Substitutions in a nanobody designed against a Trueperella N-acetyltransferase

Target, an N-acetyltransferase from Trueperella: MPLRVEHNEAQARFEIFANDERVGLVEYVRNGDAVIFTHTEVSPSVSGQGVGTALVRSALDDVRERGLTAVPICPFVVGYLEKHIGDYRAEGGKVRGATSEDYALILW

Starting nanobody, numbered sequentially along the chain: EVQLVESGGGLVQPGRSLTLSCAASGFTISTYLMGWYRQAPGKQRELVAAIFYDPTAIADSVKGRFTISRDNAKNSIYLQMNSLRPEDTALYYCAARNIKTRDKYWGQGTQVTVSS

The two are predicted to dock like this:
Amino acid sequence: MPLRVEHNEAQARFEIFANDERVGLVEYVRNGDAVIFTHTEVSPSVSGQGVGTALVRSALDDVRERGLTAVPICPFVVGYLEKHIGDYRAEGGKVRGATSEDYALILW
Amino acid sequence: EVQLVESGGGLVQPGRSLTLSCAASGFTISTYLMGWYRQAPGKQRELVAAIFYDPTAIADSVKGRFTISRDNAKNSIYLQMNSLRPEDTALYYCAARNIKTRDKYWGQGTQVTVSS
């Protein structure tokens, strides 16, 4: 099953497609150089097939390649980085914790 | 129906402590981004503290003095305010947001006045 991740900048999210059907997304908010990951969804129809991991990995790769800083808030991205932050940083990825200013952008 | 009800505000002397409570009904707070805002007369509303799952964030102006906590069993969040100062005088609001549905909820606010 071919998977394709696209960055939808207009909607501030990364989307993952299986057979040209969108089966997942991860949303973010920008704050300067920070990409604040707020919400992740994966369709039940593809649950357990590594779709969420592939989506988040691709999104974080994009953030790293752009020289931006990942700020994990949603549980899926937090969980991914708990396992992979060492490798992500070794490859040049930047990560920081959320601040009250980041939360204000999301709450309001 | 959804409701956020703040309580615990009042008049206190500088240096004292207060605990604010925000009880939610009509939804379960455990999956919501929750926060406390405050607004002093003539000032813009500002986020004081936020909690989403386990991580918390505290505004620099109150860091070291204020903390936020959540009790899922009581469906409530709390703001512990220590070493209160006159500049903490404000109307304090509870806020909630469901990231998935984008629903936003506000409480009516509870007044905190710090004065001699």

All structures and changes in binding were predicted by computer, and none was measured.

1. The CDR3 substitutions R97K and R102K were together predicted to boost binding over the starting design. K97 kept the arginine's hydrogen bond to the backbone of target I106 and its contact with L107, and also packed against I106. K102 preserved the salt bridge to target E27. Lysine may have fitted these sites better while supplying the same charge, but the two effects were not separated. Both substitutions were carried forward.

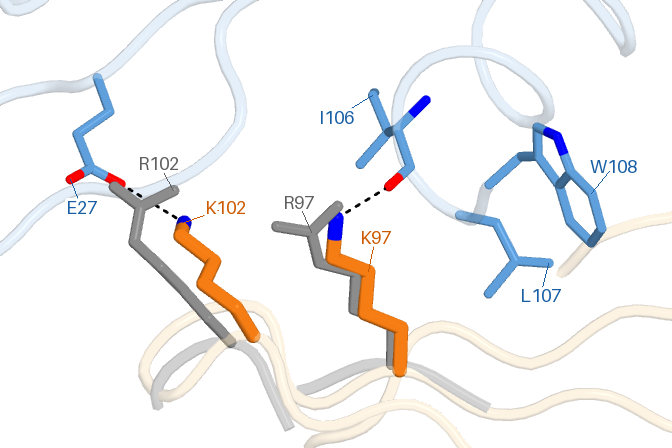
R97K and R102K with target E27, I106, L107 and W108, showing old side chains in gray, new ones in orange and target residues in blue. Throughout, dashed lines are the polar contacts of just the one model drawn; some don't hold up in repeat predictions, and the text doesn't count them.

2. Combining A57Q in CDR2 with K97F in CDR3 was predicted to diminish binding. Q57 retained alanine's contacts with target S100 and Y103, reached T99 and hydrogen-bonded to the S100 backbone. F97 still lay against target I106 and L107, but its ring could not replace lysine's hydrogen bond. That loss or the added bulk at either position could have been responsible, and neither substitution was kept.

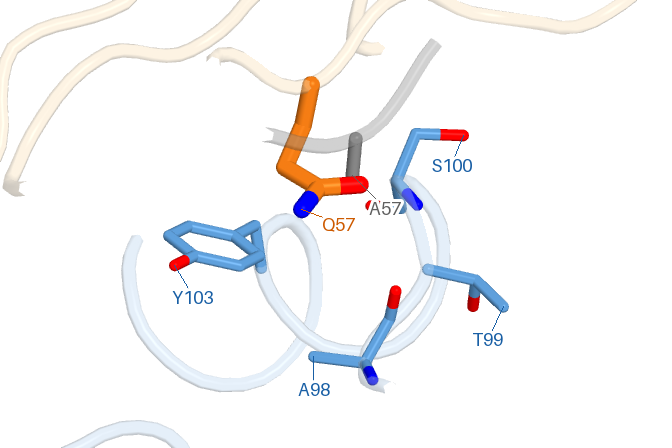
A57Q with target A98, T99, S100 and Y103.

3. The candidate carrying G35S in CDR1 and K104L in CDR3 had diminished predicted binding. Binder residue 35 only grazed target L107 in either form. L104 lost lysine's hydrogen bond to the backbone of target W108 and scarcely reached L107, while binder K97 gained a bond to the L107 backbone. These contacts did not establish which substitution was unfavorable, and both were dropped.

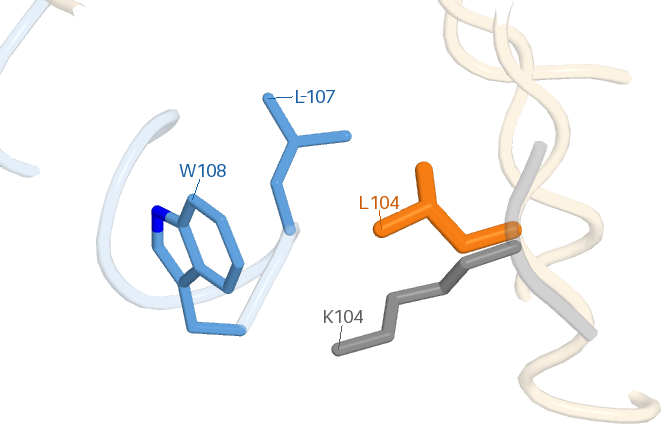
K104L with target L107 and W108.

4. A59H, in CDR2, was predicted to leave binding essentially unchanged. Histidine, like alanine, merely brushed target S100, so its larger, polar ring apparently found no useful partner. Alanine was retained.

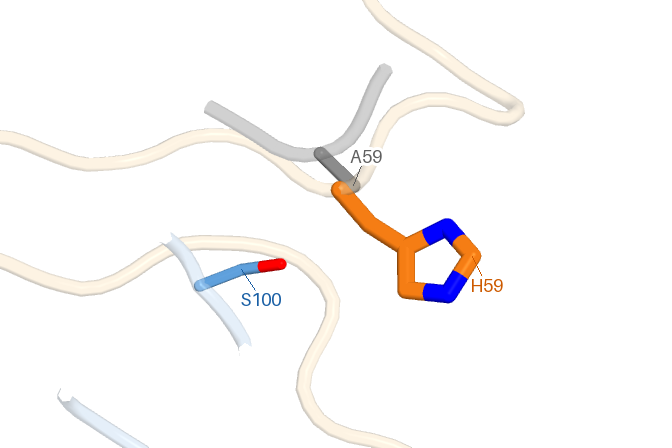
A59H with target S100.

5. Predicted binding was about the same with A96M in CDR3. Alanine had made marginal contact with target L107, and methionine formed no persistent contact with the target. Elsewhere, binder F52 came to rest against target Y103, without evident benefit. The substitution was not adopted.

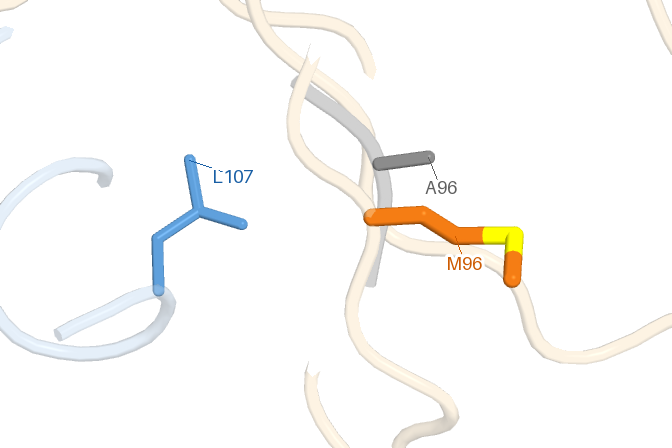
A96M with target L107.

6. The CDR2 substitution A57L was predicted to diminish binding. Alanine had sat against the helical target residues S100 and Y103, whereas the leucine candidate could not be placed reliably, leaving its contacts uncertain. Limited room beside the helix would explain this result and would also fit candidate 2. A57 was retained.

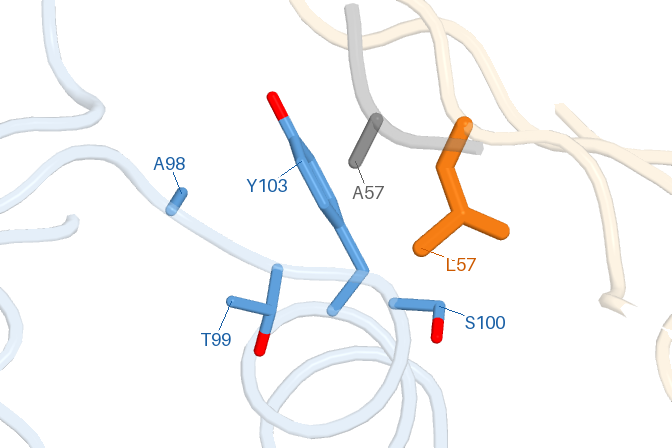
A57L with target A98, T99, S100 and Y103.

7. I58T, also in CDR2, had little effect on predicted binding. Both side chains lay at the fringe of the interface near target S100, which probably explained why a smaller, more polar residue was tolerated. The best design so far remained candidate 1.

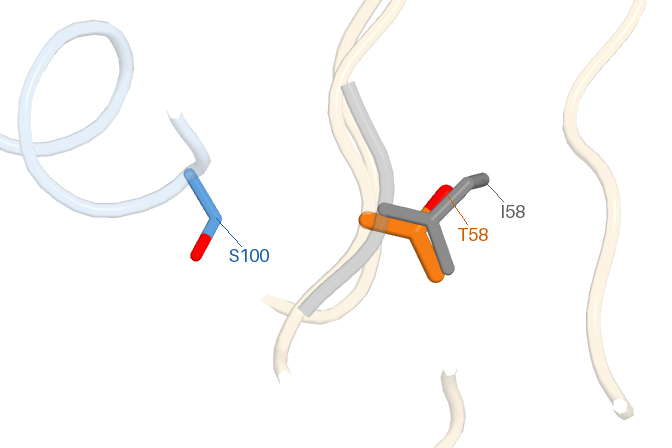
I58T with target S100.

8. Pairing L33V in CDR1 with K100R in CDR3 left predicted binding about level. The shorter valine kept contact with target Y103 and L107 but lost I106. R100 gave up lysine's packing against target H39 and only skimmed E41, while the backbone of binder P55 gained a hydrogen bond to target Y103. These changes may have been minor or may have offset one another. The pair was set aside.

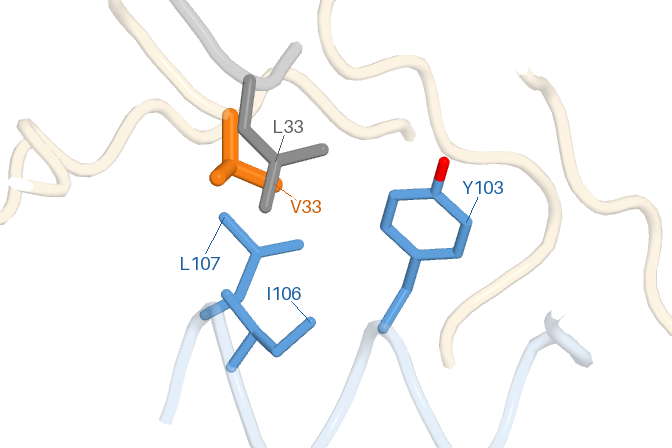
L33V with target Y103, I106 and L107.

9. With K102N in CDR3, binding was predicted to diminish. Lysine had formed a salt bridge with E27 on a target strand, but the shorter, neutral asparagine made no lasting target contact. Since arginine had also formed this bridge, the position appeared to need both reach and positive charge. K102 was kept.

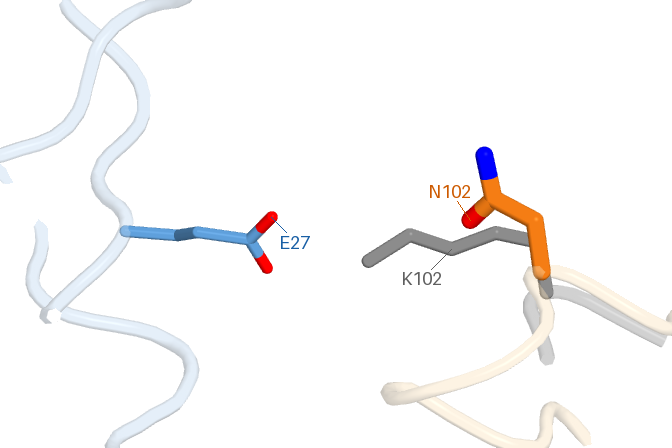
K102N with target E27.

10. T56S in CDR2 was predicted neither to boost nor to diminish binding appreciably. Threonine and serine each made only glancing contact with target Y103, suggesting that the removed methyl group had contributed little. The substitution was not carried forward.

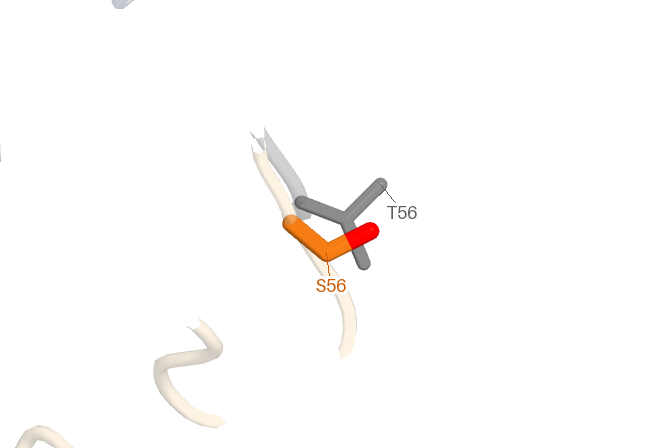
T56S, with no target residue near enough to be drawn.

11. On its own, the CDR3 substitution K100R left predicted binding much as it was. Lysine had packed against target H39, whereas arginine only lightly touched H39 and E41 and formed no salt bridge with the glutamate. The packing therefore seemed to count for little, and the best design so far was unchanged.

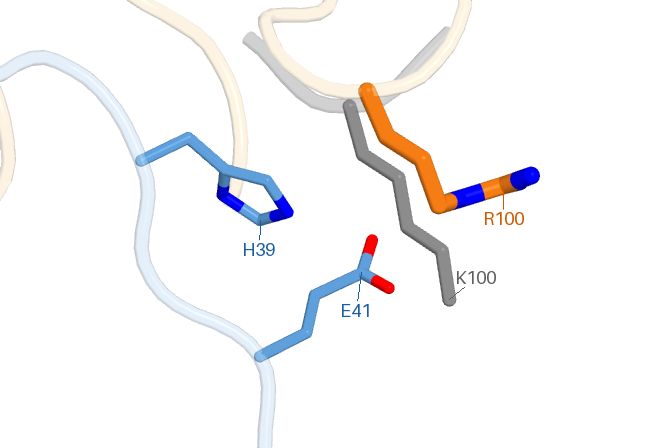
K100R with target H39 and E41.

12. P55Q in CDR2 was predicted to boost binding greatly. Proline had hardly reached target Y103, whereas glutamine formed a hydrogen bond to the backbone of I73 in a target loop. Loops often leave backbone groups available to a long polar side chain, and this new bond plausibly accounted for the gain, although release of proline's conformational constraint may also have helped. This candidate became the best design so far.

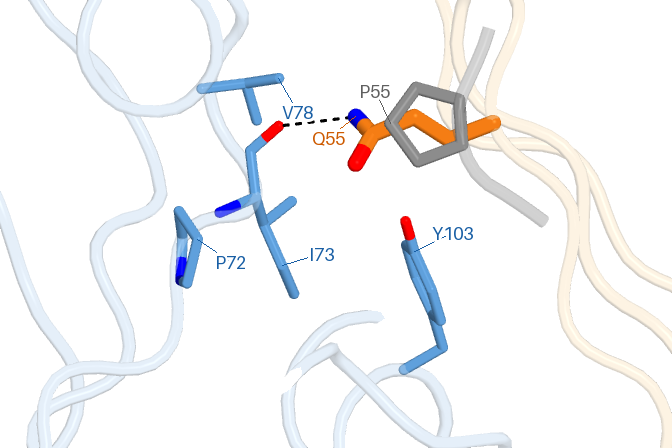
P55Q with target P72, I73, V78 and Y103.

13. Adding I99L and K100R in CDR3 was predicted to boost binding further. L99 kept isoleucine's contact with target T38 and exchanged H39 for I106, thereby spanning a strand and a helix. R100 lay against target H39, as lysine had. Binder framework residue R45 gained packing against target W108, while binder K104 lost it. Because K100R alone had been neutral in candidate 11, albeit before P55Q, leucine's different branching was the likelier cause. Both substitutions were carried forward.

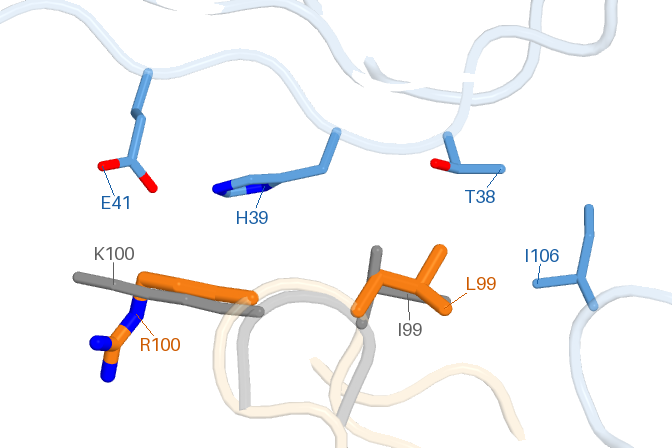
I99L and K100R with target T38, H39, E41 and I106.

14. The candidate with F52Y in CDR2 was predicted to bind about as well as the best design so far. Either aromatic ring rested against target I73, and the added hydroxyl gained no hydrogen bond to the target. F52 was retained.

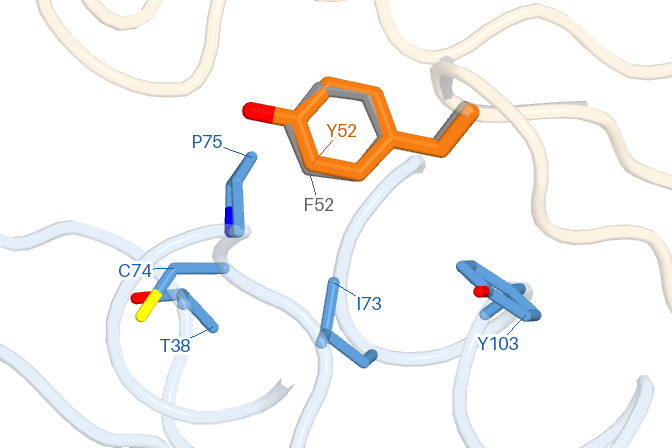
F52Y with target T38, I73, C74, P75 and Y103.

15. F52Y together with K104G in CDR3 made no appreciable difference to predicted binding. Y52 contacted target P75 as well as I73, while glycine lost lysine's hydrogen bond to the backbone of target W108. That bond thus appeared dispensable, unless the extra packing compensated, and the decline in candidate 3 may instead have come from introducing serine or leucine. Neither substitution was adopted.

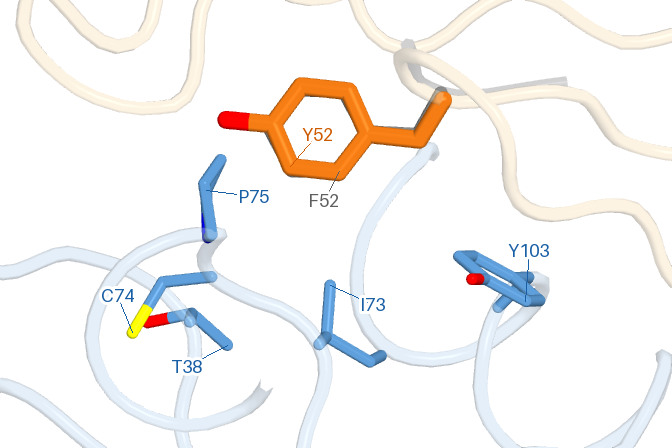
F52Y in candidate 15, with target T38, I73, C74, P75 and Y103.

16. Predicted binding held steady with R100S in CDR3. Serine packed against target H39 as arginine had, suggesting that neither length nor positive charge was required there. R100 was kept.

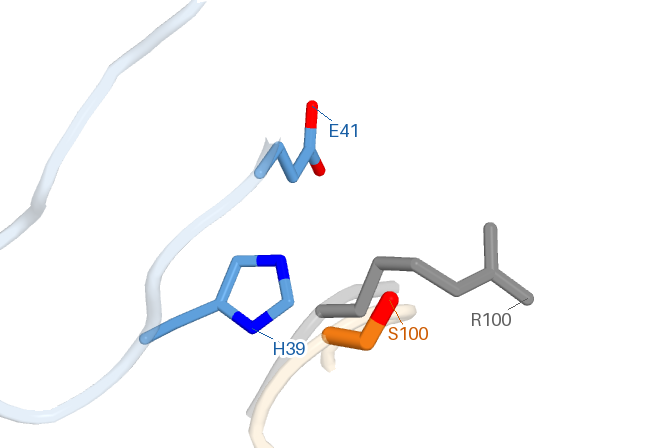
R100S with target H39 and E41.

Candidate 13 was the best design overall and carried P55Q, R97K, I99L, K100R and R102K. It was predicted to bind far better than the starting nanobody, and its interface was modelled with confidence.

Final sequence: EVQLVESGGGLVQPGRSLTLSCAASGFTISTYLMGWYRQAPGKQRELVAAIFYDQTAIADSVKGRFTISRDNAKNSIYLQMNSLRPEDTALYYCAAKNLRTKDKYWGQGTQVTVSS

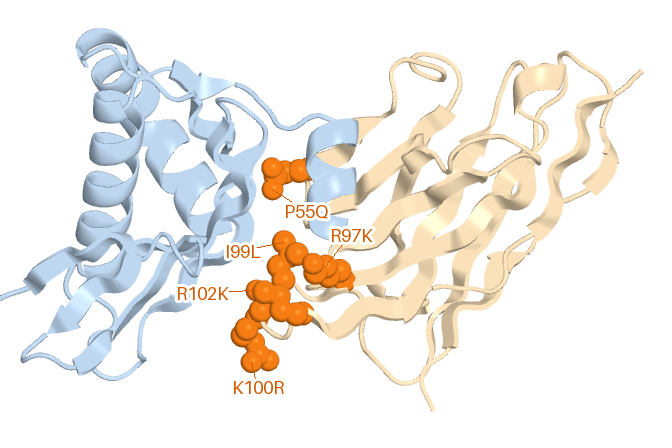
The whole final complex, with the target in pale blue, the binder in pale orange and side chains that differ from the start as orange spheres.

Overall, the predictions favored a binder that covered the target's Y103, I106, L107 and adjacent W108 with largely nonpolar side chains. Binder L33, Y37, L47, A50, A57, A95 and W106 supplied this surface, joined by R45, while the aromatic F52 and Y53 met target loop residues I73 and P75. Most of these binder positions were never varied, so their roles were inferred from contacts alone.

Around that surface, the clearest preferences were for glutamine at binder position 55, hydrogen-bonded to the backbone of target I73, and a long, positively charged residue at 102, paired with target E27. Lysines at 97 and 102 were jointly favored over arginines, with K97 bonding to the backbone of target I106. Leucine was probably preferred at binder position 99, where it reached target T38 and I106.

The predictions argued against enlarging binder A57 or replacing K102 with a short, neutral residue. K97F, G35S and K104L were also suspect, although each was tested only in a pair. Binder positions 52, 56, 58, 59, 96 and 100 tolerated the substitutions tried, but offered no predicted gain on their own.